# Design review: a three-helix binder on a phosphoribosyltransferase domain

## The starting design and how it sits

The target is a phosphoribosyltransferase domain-containing protein from the Patescibacteria group. The binder is a 91-residue minibinder. Structures and outcomes here are all computed, not measured in a laboratory.

Target sequence: MQKYSWEQTEPIFNQLAKKIKASGFVPDYIIGIASGGLIPLYFLAKRLDDINNILTVTADSYECPKPQLDRKKNLRILYLPEIDLSGKKLLLVDDIAESGDTLKFMLQAIIDKYRPQIVKTATLGINTEKCTFRPDFWIIEEKGDWVVFPWEDDDNWPEYK

Starting binder sequence: MESIEEAREALKEALKELKKSSGGSFKEDMKLAAKIQKRLRELLKKASEETDDEEESKEVVKAVNELLNKGFSKIVKKDKKEKKKKKKKKQ

Co-folded model of the target and the binder:
């Protein structure tokens, strides 16, 4: 488990914003995956000068009711905004790409629904052992099971992997 | 807190609080944003657990996300406007 203080997270946010700016990518909309992606969404939106439009998307995970046979998580869309994003440049944001499954799922859903010009992805970090779908931008590389940011409820993190 | 309607009002109040203070220190600013994330998480959980009708649950989730999107967009727009004013005064 890696636990970050508020003081440790500020440079990570600044580095991520710098990395996106240095790439030359200027999105029309920034999109956060609720709920985990809200903090990086908010911070990046404030740091990226050309973004005034924030959207959220929501996915939920559920397990197959047949235990013992298949323990893979199933993902479903709970919310995609009703807006025309065809031909737009989008930045999709989450906090951590642990397996990358949620990020990959939401990316495909956004492409299918909106037919944007391009979607790039950003997280604060990735899990280098588990992640099979890396975002376009990240800062932290963690190997362990869990990253805990200062805005998370410590009482709940052991139960919501 | 006990009802979905009360949880939606708590989210609105958290967004108002963030709007009032969004020019503060990094830590204070992000703590208020974290309060919004916690309210959103609690509200999404309540909608999943307490709403029997699938269509009603979807409507709650939609309304909550729209409230959040509008609230954050207003706050970020205000913050960028204030930064531009401060930059001009220093020139």
């Amino acid at each position: 488990m890696q636990k970050y203080s508020w003081e440790q997270t500020e440079p990570i946010f600044n580095q991520l914003a710098k990395k996106i700016k240095a790439s030359g990518f200027v999105p029309d909309y920034i999109i956060g995956i609720a709920s985990g992606g809200l903090i990086p969404l908010y911070f990046l939106a404030k740091r990226l000068d050309d973004i005034n439009n924030i959207l959220t998307v929501t996915a939920d995970s559920y397990e197959c009711p047949k235990p013992q046979l298949d323990r893979k998580k199933n993902l479903r869309i709970l919310y995609l905004p009703e807006i025309d994003l065809s031909g737009k440049k989008l930045l999709l944001v989450d906090d951590i790409a642990e397996s990358g499954d949620t990020l990959k799922f939401m990316l495909q859903a956004i492409i299918d629904k909106y037919r944007p010009q391009i979607v790039k992805t950003a997280t604060l970090g990735i899990n280098t052992e588990k992640c099979t779908f890396r975002p376009d931008f990240w800062i932290i590389e963690e190997k362990g099971d869990w990253v805990v940011f200062p805005w998370e409820d410590d009482d709940n993190w052991p139960e919501y992997k | 807190m006990e009802s979905i309607e009360e949880a939606r009002e708590a989210l609105k109040e958290a967004l108002k609080e963030l709007k009032k203070s969004s020019g503060g220190s990094f830590k204070e600013d992000m703590k208020l944003a974290a309060k919004i994330q916690k309210r959103l998480r609690e509200l999404l959980k309540k909608a999943s657990e307490e709403t029997d009708d699938e269509e009603e649950s979807k409507e709650v989730v939609k309304a909550v996300n729209e409230l959040l999107n509008k609230g954050f967009s207003k706050i970020v727009k205000k913050d960028k406007k204030e930064k531009k004013k401060k930059k001009k005064k220093k020139q």

Binder helix 2 does much of the work. F26 and M30 sit among target residues W6, F13 and F43, D29 pairs with K46 and Y42, and Q37 and L40 lie over S35 and L38. Binder helix 3 runs beside the target's strands: N65 and N69 hydrogen-bond to T56, F72 covers L38, Y42 and I54, and K80 reaches backbone near K46. Helix 1 adds L18 against Y42.

Each round applies its mutations to the reference, the best design so far. Only a superior result replaces it.

## The W6 edge and the strand side

The first round makes K27H + F72Y. K27 lies on W6 of the target, while F72 packs against L38, Y42 and I54.

The pair is predicted to be level with the reference, which stays. H27 keeps W6 and adds Y160; Y72 keeps Y42 and I54 but loses L38. Both new side chains are still aromatic, which probably helps them stay in place.

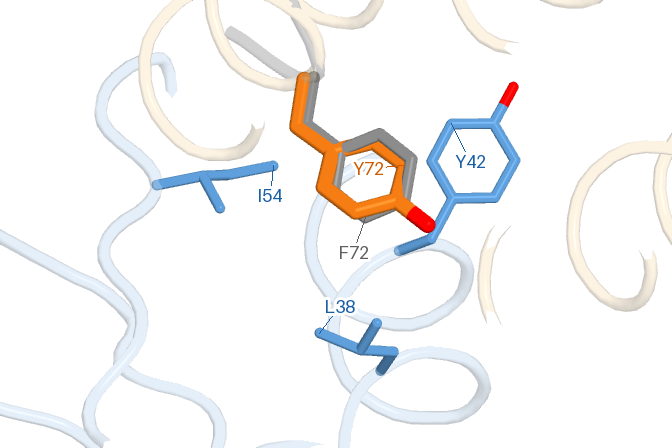
Close-up of F72Y with target residues L38, Y42 and I54; the old side chain is gray, the new one orange and the target blue. These views use one predicted model apiece and draw its polar contacts as dashes; the description keeps to bonds found in a majority of the models.

Next comes F26R + A34L. F26 sits against E10, F13 and F43, and A34 rests on W151.

This version is computed to be inferior by the score, so the reference holds. R26 forms a salt bridge with E10 but gives up F13 and F43, and M30 loses F13 and I39. L34 still touches W151. A likely reason is that one charge pair does not repay the lost aromatic packing.

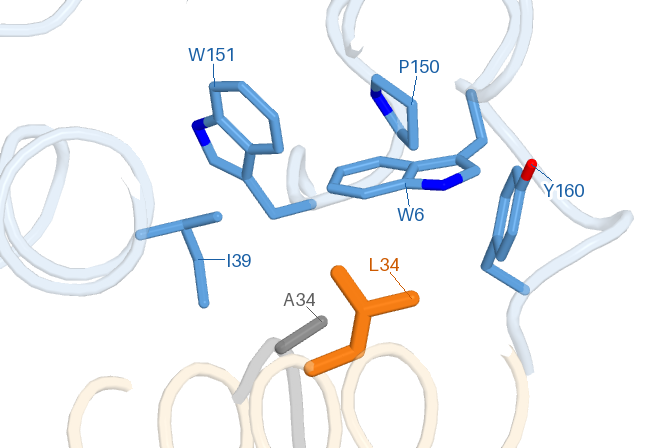
Close-up of A34L with target residues W6, I39, P150, W151 and Y160.

D29M + N65H follows. D29 has a hydrogen bond to Y42 and a salt bridge with K46; N65 hydrogen-bonds to T56 and T58 and packs on Y79.

The model sees no real difference, and neither mutation is kept. M29 trades its polar contacts for packing on F43, and H65 touches T56, T58 and Y79 without the hydrogen bonds. Perhaps the new packing offsets the lost polar contacts.

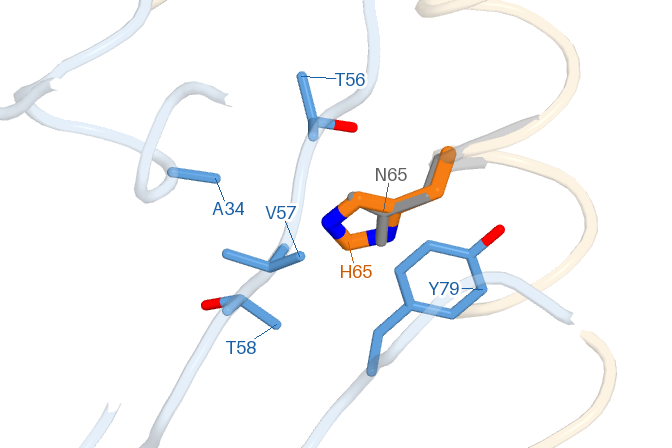
Close-up of N65H with target residues A34, T56, V57, T58 and Y79.

## The L38 patch

K31I + L68R is the next round. K31 lies on W6, and L68 packs against L38 and T56.

By the score, the predicted result is far inferior, and the reference is unchanged. I31 keeps W6. R68 keeps L38 but loses T56, while neighboring L40 drops S35 and L38 and N65 loses its hydrogen bond to T56. A charge beside greasy L38 is a plausible cause, though the round does not separate the two mutations.

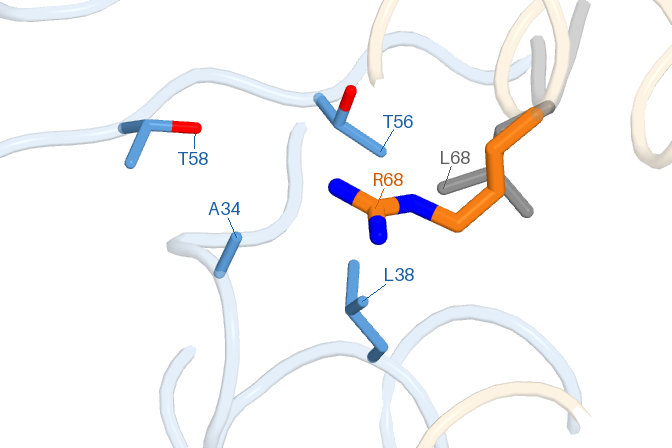
Close-up of L68R with target residues A34, L38, T56 and T58.

F26L + Q37G then shortens two helix 2 side chains. F26 still has E10, F13 and F43 around it; Q37 covers S35, L38 and I39.

The design is modelled as inferior, and the reference stands. L26 finds W6, F43 and K46 but misses E10 and F13. G37 has only faint contact with S35 and L38, as expected for a residue with no side chain to offer.

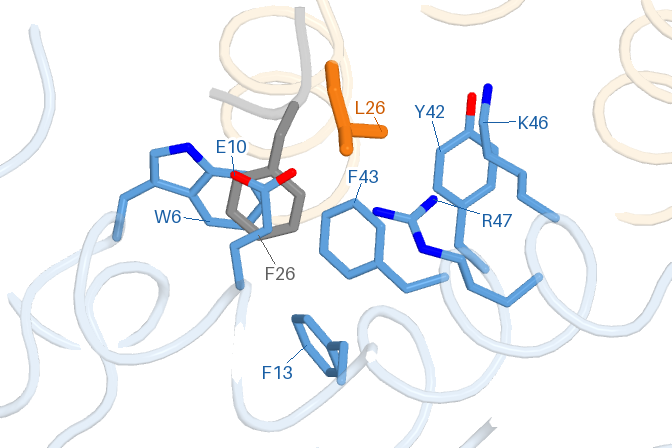
Close-up of F26L with target residues W6, E10, F13, Y42, F43, K46 and R47.

Four mutations arrive together in Q37Y + L68I + F72Q + K80L. Q37, L68 and F72 all touch L38 in the reference, and K80 hydrogen-bonds to the backbone of A45, L48 and I51 while packing on K46.

The predicted outcome is far inferior, so none is carried forward. Y37 gains G36 and W151, and I68 keeps L38 but not T56. Q72 makes only light contact, and L80 loses every backbone hydrogen bond. Replacing an aromatic with a polar group and a charged lysine with leucine probably contributes, but the shares cannot be divided.

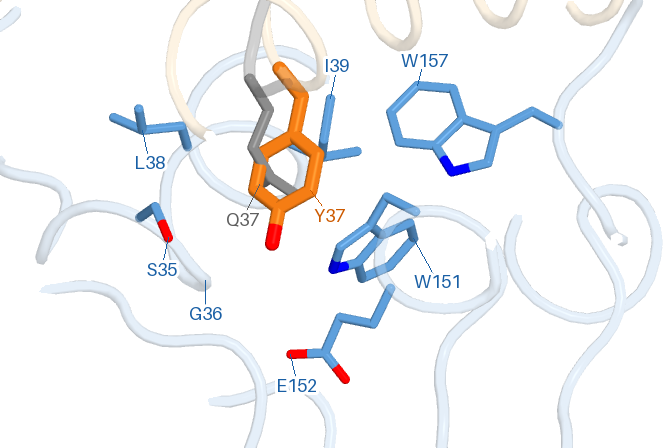
Close-up of Q37Y with target residues S35, G36, L38, I39, W151, E152 and W157.

D29S + L44K + E66Q + L68A comes next. D29 holds Y42 and K46, L44 lightly meets T58, E66 lightly meets Y79, and L68 covers L38 and T56.

This too is computed to be far inferior, leaving the reference as it was. K44 gains a salt bridge with D60, a hydrogen bond to the backbone of A59, and packing on T58 and L78. S29 touches only F43, Q66 is little changed, and A68 has no steady contact. The likely lesson is that new polar contacts at the rim do not make up for what is lost elsewhere.

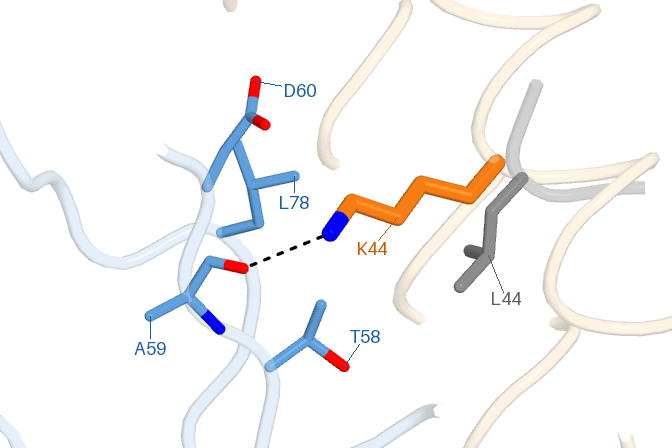
Close-up of L44K with target residues T58, A59, D60 and L78.

## Back to W6, and the aromatic pocket beside it

K27E + E54L returns to the helix 2 residue on W6. E54, on helix 3, has no steady target contact.

The pair is predicted to be superior by the score and becomes the new reference. E27 still packs on W6, and L54 lightly touches R76 and L78. These small changes do not explain the gain.

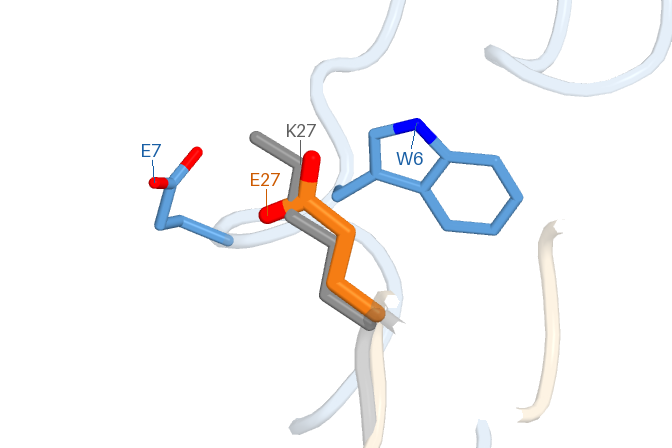
Close-up of K27E with target residues W6 and E7.

M30F + S73A is tried on that new reference. M30 packs on W6, Y42 and F43, while S73 lies loosely near N52 and I54.

The modelled result is a tie, so the reference remains. F30 keeps W6 and F43, exchanges Y42 for P150 and W151, and A73 sits much as S73 did. Both M30 and F30 are large and apolar, which may be enough for this pocket.

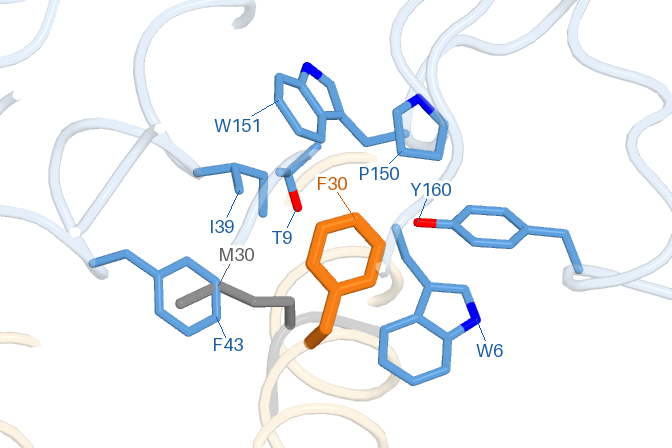
Close-up of M30F with target residues W6, T9, I39, F43, P150, W151 and Y160.

The next set is E27M + K35L + K62H + E66D. E27 lies on W6, K35 is lightly placed at Y160, K62 packs on Y79 and pairs with E82, and E66 is near Y79.

Together they are predicted to be inferior, and the reference is kept. M27 adds E7, and L35 packs more firmly on Y160. H62 keeps Y79 but loses the salt bridge with E82, and D66 changes little. The lost charge pair is one possible cause among four mutations.

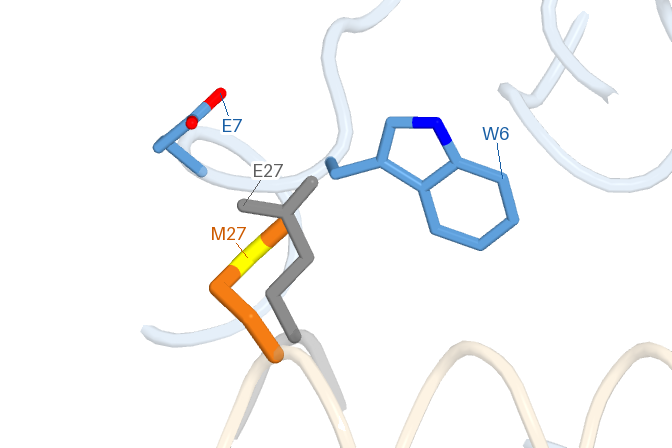
Close-up of E27M with target residues W6 and E7.

## The charged rim

K38R + R41K swaps one basic residue for another at two sites. K38 has a salt bridge with D154 and packs on Y160; R41 lightly touches S35 and E152.

The score barely separates this version from the reference, which stays in place. R38 keeps the D154 salt bridge and moves its packing to W157, while K41 retains only a light touch on S35. Conserving positive charge probably explains the small effect.

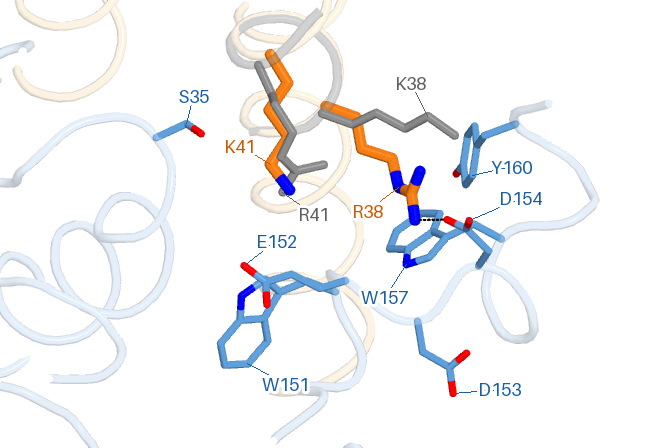
Close-up of K38R and R41K with target residues S35, W151, E152, D153, D154, W157 and Y160.

R8I + E27K restores the original lysine at position 27. E27 packs on W6, and R8 has no steady contact.

The computed outcome is about even, and the reference does not change. K27 keeps W6 and gains a salt bridge with E7, while I8 still touches nothing. An exposed charge pair may add little here.

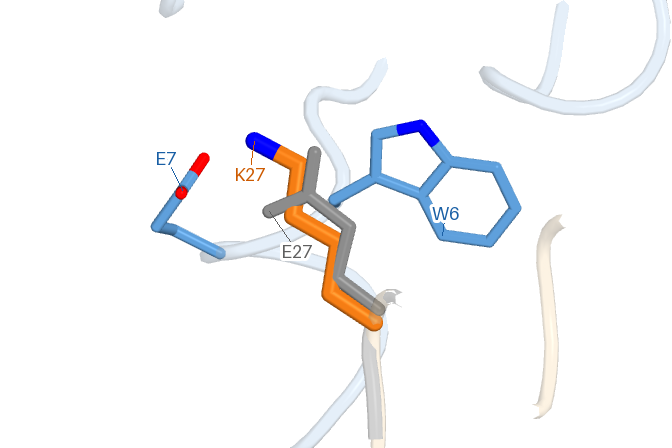
Close-up of E27K with target residues W6 and E7.

D29M + K38R + L44R + K83R mixes familiar and new positions. D29 binds Y42 and K46, K38 pairs with D154, L44 packs on T58, and K83 hydrogen-bonds to the backbone of K46.

The prediction is again close to level, so the mutations are dropped. M29 has only slight contact with Y42 and K46. R38 preserves the D154 pair, R44 hydrogen-bonds to the backbone of A34, and R83 keeps its hydrogen bond but lies near the like charge of R47. Gains and losses may simply balance.

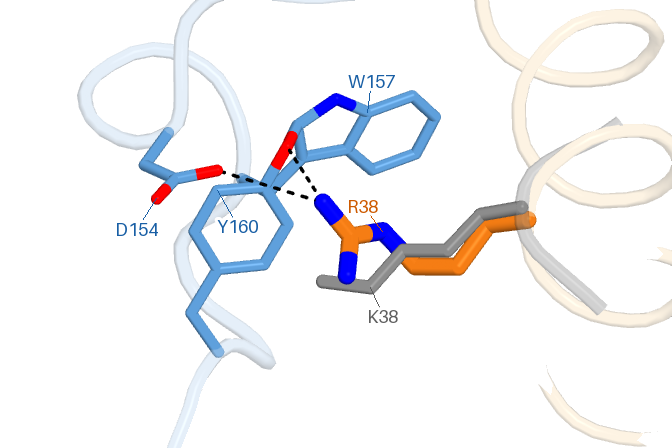
Close-up of K38R with target residues D154, W157 and Y160.

## The S35 and L38 surface, and the strand side again

E27Q + L40K is next. E27 lies on W6, and L40 packs on S35 and L38.

By the score, the pair is predicted to be inferior, and the reference holds. Q27 has no steady contact. K40 keeps L38 but loses S35, and Q37 loses both. Placing a charge on this largely apolar patch is a reasonable suspect.

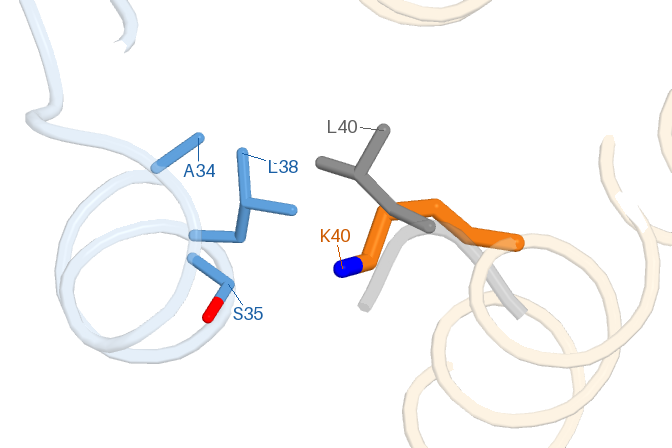
Close-up of L40K with target residues A34, S35 and L38.

K35V + N65L makes two positions more apolar. K35 is near Y160; N65 hydrogen-bonds to T56 and T58 and packs on Y79.

The model rates the result about equal to the reference, which remains. V35 packs on Y160. L65 loses both hydrogen bonds but packs on A34, T58 and Y79, and N69 gains a hydrogen bond to Y79. Added apolar contact may compensate for the lost polar ones.

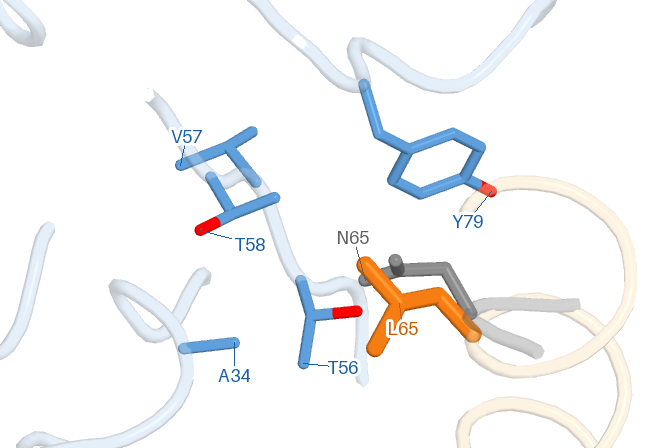
Close-up of N65L with target residues A34, T56, V57, T58 and Y79.

L18S + A33I + K62M + K77L spans all three helices. L18 and A33 both pack on Y42, K62 sits on Y79 and pairs with E82, and K77 is close to N52.

This combination is modelled as inferior, leaving the reference untouched. S18 loses Y42, while I33 keeps it and adds I39. M62 loses the salt bridge with E82, and L77 packs on N52. D29 also lets go of Y42. The small, polar serine is a poor substitute for leucine against an aromatic ring, but the other changes may matter too.

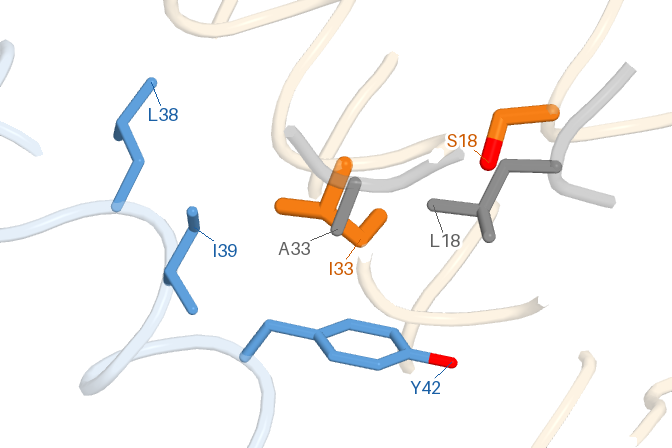
Close-up of A33I and L18S with target residues L38, I39 and Y42.

## The F13 pocket and the W151 side

F26Y + I75V revisits the pocket where F26 meets E10, F13 and F43. I75, on helix 3, packs on Y42.

The pair is predicted to be superior by the score and is carried forward as the reference. Y26 keeps all three contacts, adds W6, and hydrogen-bonds to T9 and to the backbone of E10. V75 still packs on Y42. Keeping the aromatic ring while adding a polar group is the likely advantage.

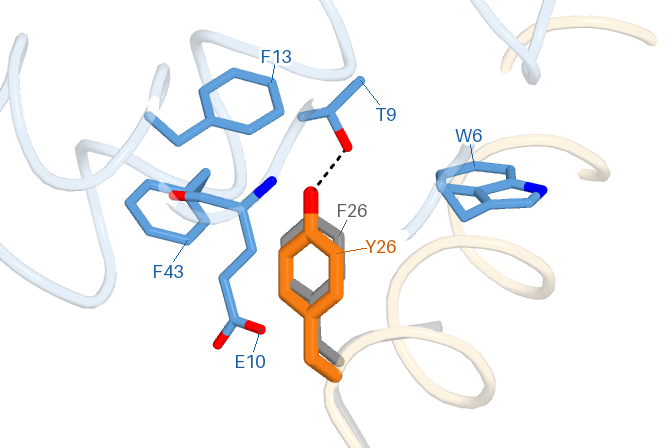
Close-up of F26Y with target residues W6, T9, E10, F13 and F43.

A34T + Q37H + L40F + S48K changes four helix 2 positions. A34 packs on W6 and W151, Q37 on S35, L38 and I39, and L40 on S35 and L38; S48 is only near D60.

The set is computed to be superior, and all four mutations are kept. T34 packs on W151 and W157. H37 adds W151 and a hydrogen bond to its backbone, F40 adds A34, and K48 forms a salt bridge with D60. Broader packing and a matched charge pair plausibly act together, with no way to rank them.

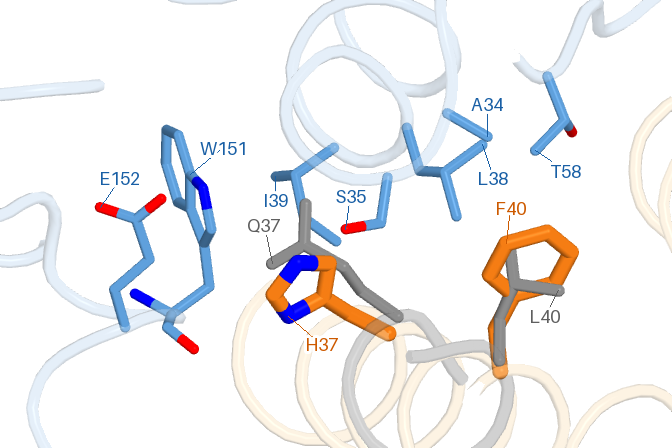
Close-up of Q37H and L40F with target residues A34, S35, L38, I39, T58, W151 and E152.

## The whole interface

This last reference is the best design overall. It carries F26Y, K27E, A34T, Q37H, L40F, S48K, E54L and I75V, and is predicted to be far superior to the start, with a confidently modelled interface. Whether it binds in reality is unknown.

Final binder sequence: MESIEEAREALKEALKELKKSSGGSYEEDMKLATKIHKRFRELLKKAKEETDDLEESKEVVKAVNELLNKGFSKVVKKDKKEKKKKKKKKQ

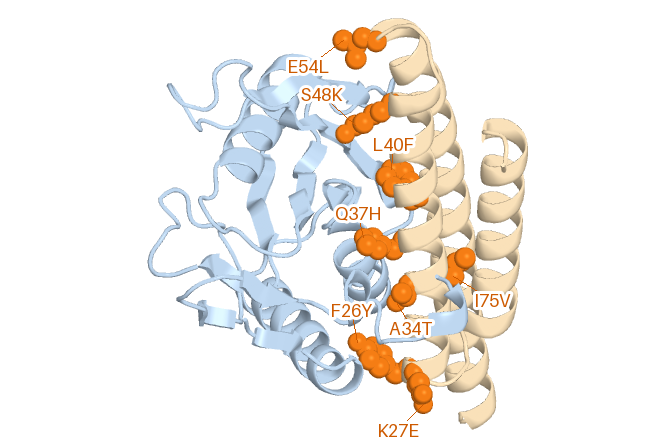
The whole final complex, with the target pale blue, the binder pale orange and the side chains that differ from the start shown as orange spheres.

## What this target wants from a binder

The predictions favor an aromatic residue at binder position 26, in the pocket formed by W6, F13 and F43, and tyrosine's added polar contacts look useful. Arginine and leucine there both belong to inferior pairs. Position 30 accepts methionine or phenylalanine, so size and apolar character seem to matter more than exact shape.

Over S35, L38 and W151, the best design uses H37 and F40. Glycine or tyrosine at 37, and lysine at 40, appear only in inferior sets. Leucine at 68 deserves caution: arginine, isoleucine and alanine each occur in far inferior combinations, though never alone. At 72, phenylalanine or tyrosine looks safer than glutamine.

Charge is best matched at the edges. K48 with D60 belongs to the best design, and lysine or arginine at 38 can pair with D154. Yet a salt bridge does not guarantee a gain, as R26 and K44 show. K62 and K80 are sensible to retain, since their replacements appear only in inferior sets, again with other mutations.

Some positions look tolerant. Asparagine, histidine and leucine at 65 score alike within their pairs, and D29M twice leaves the outcome about level. Position 27 gives no clear rule. Above all, avoid trading buried apolar or aromatic packing for an isolated charge, and test the grouped mutations singly before relying on any one of them.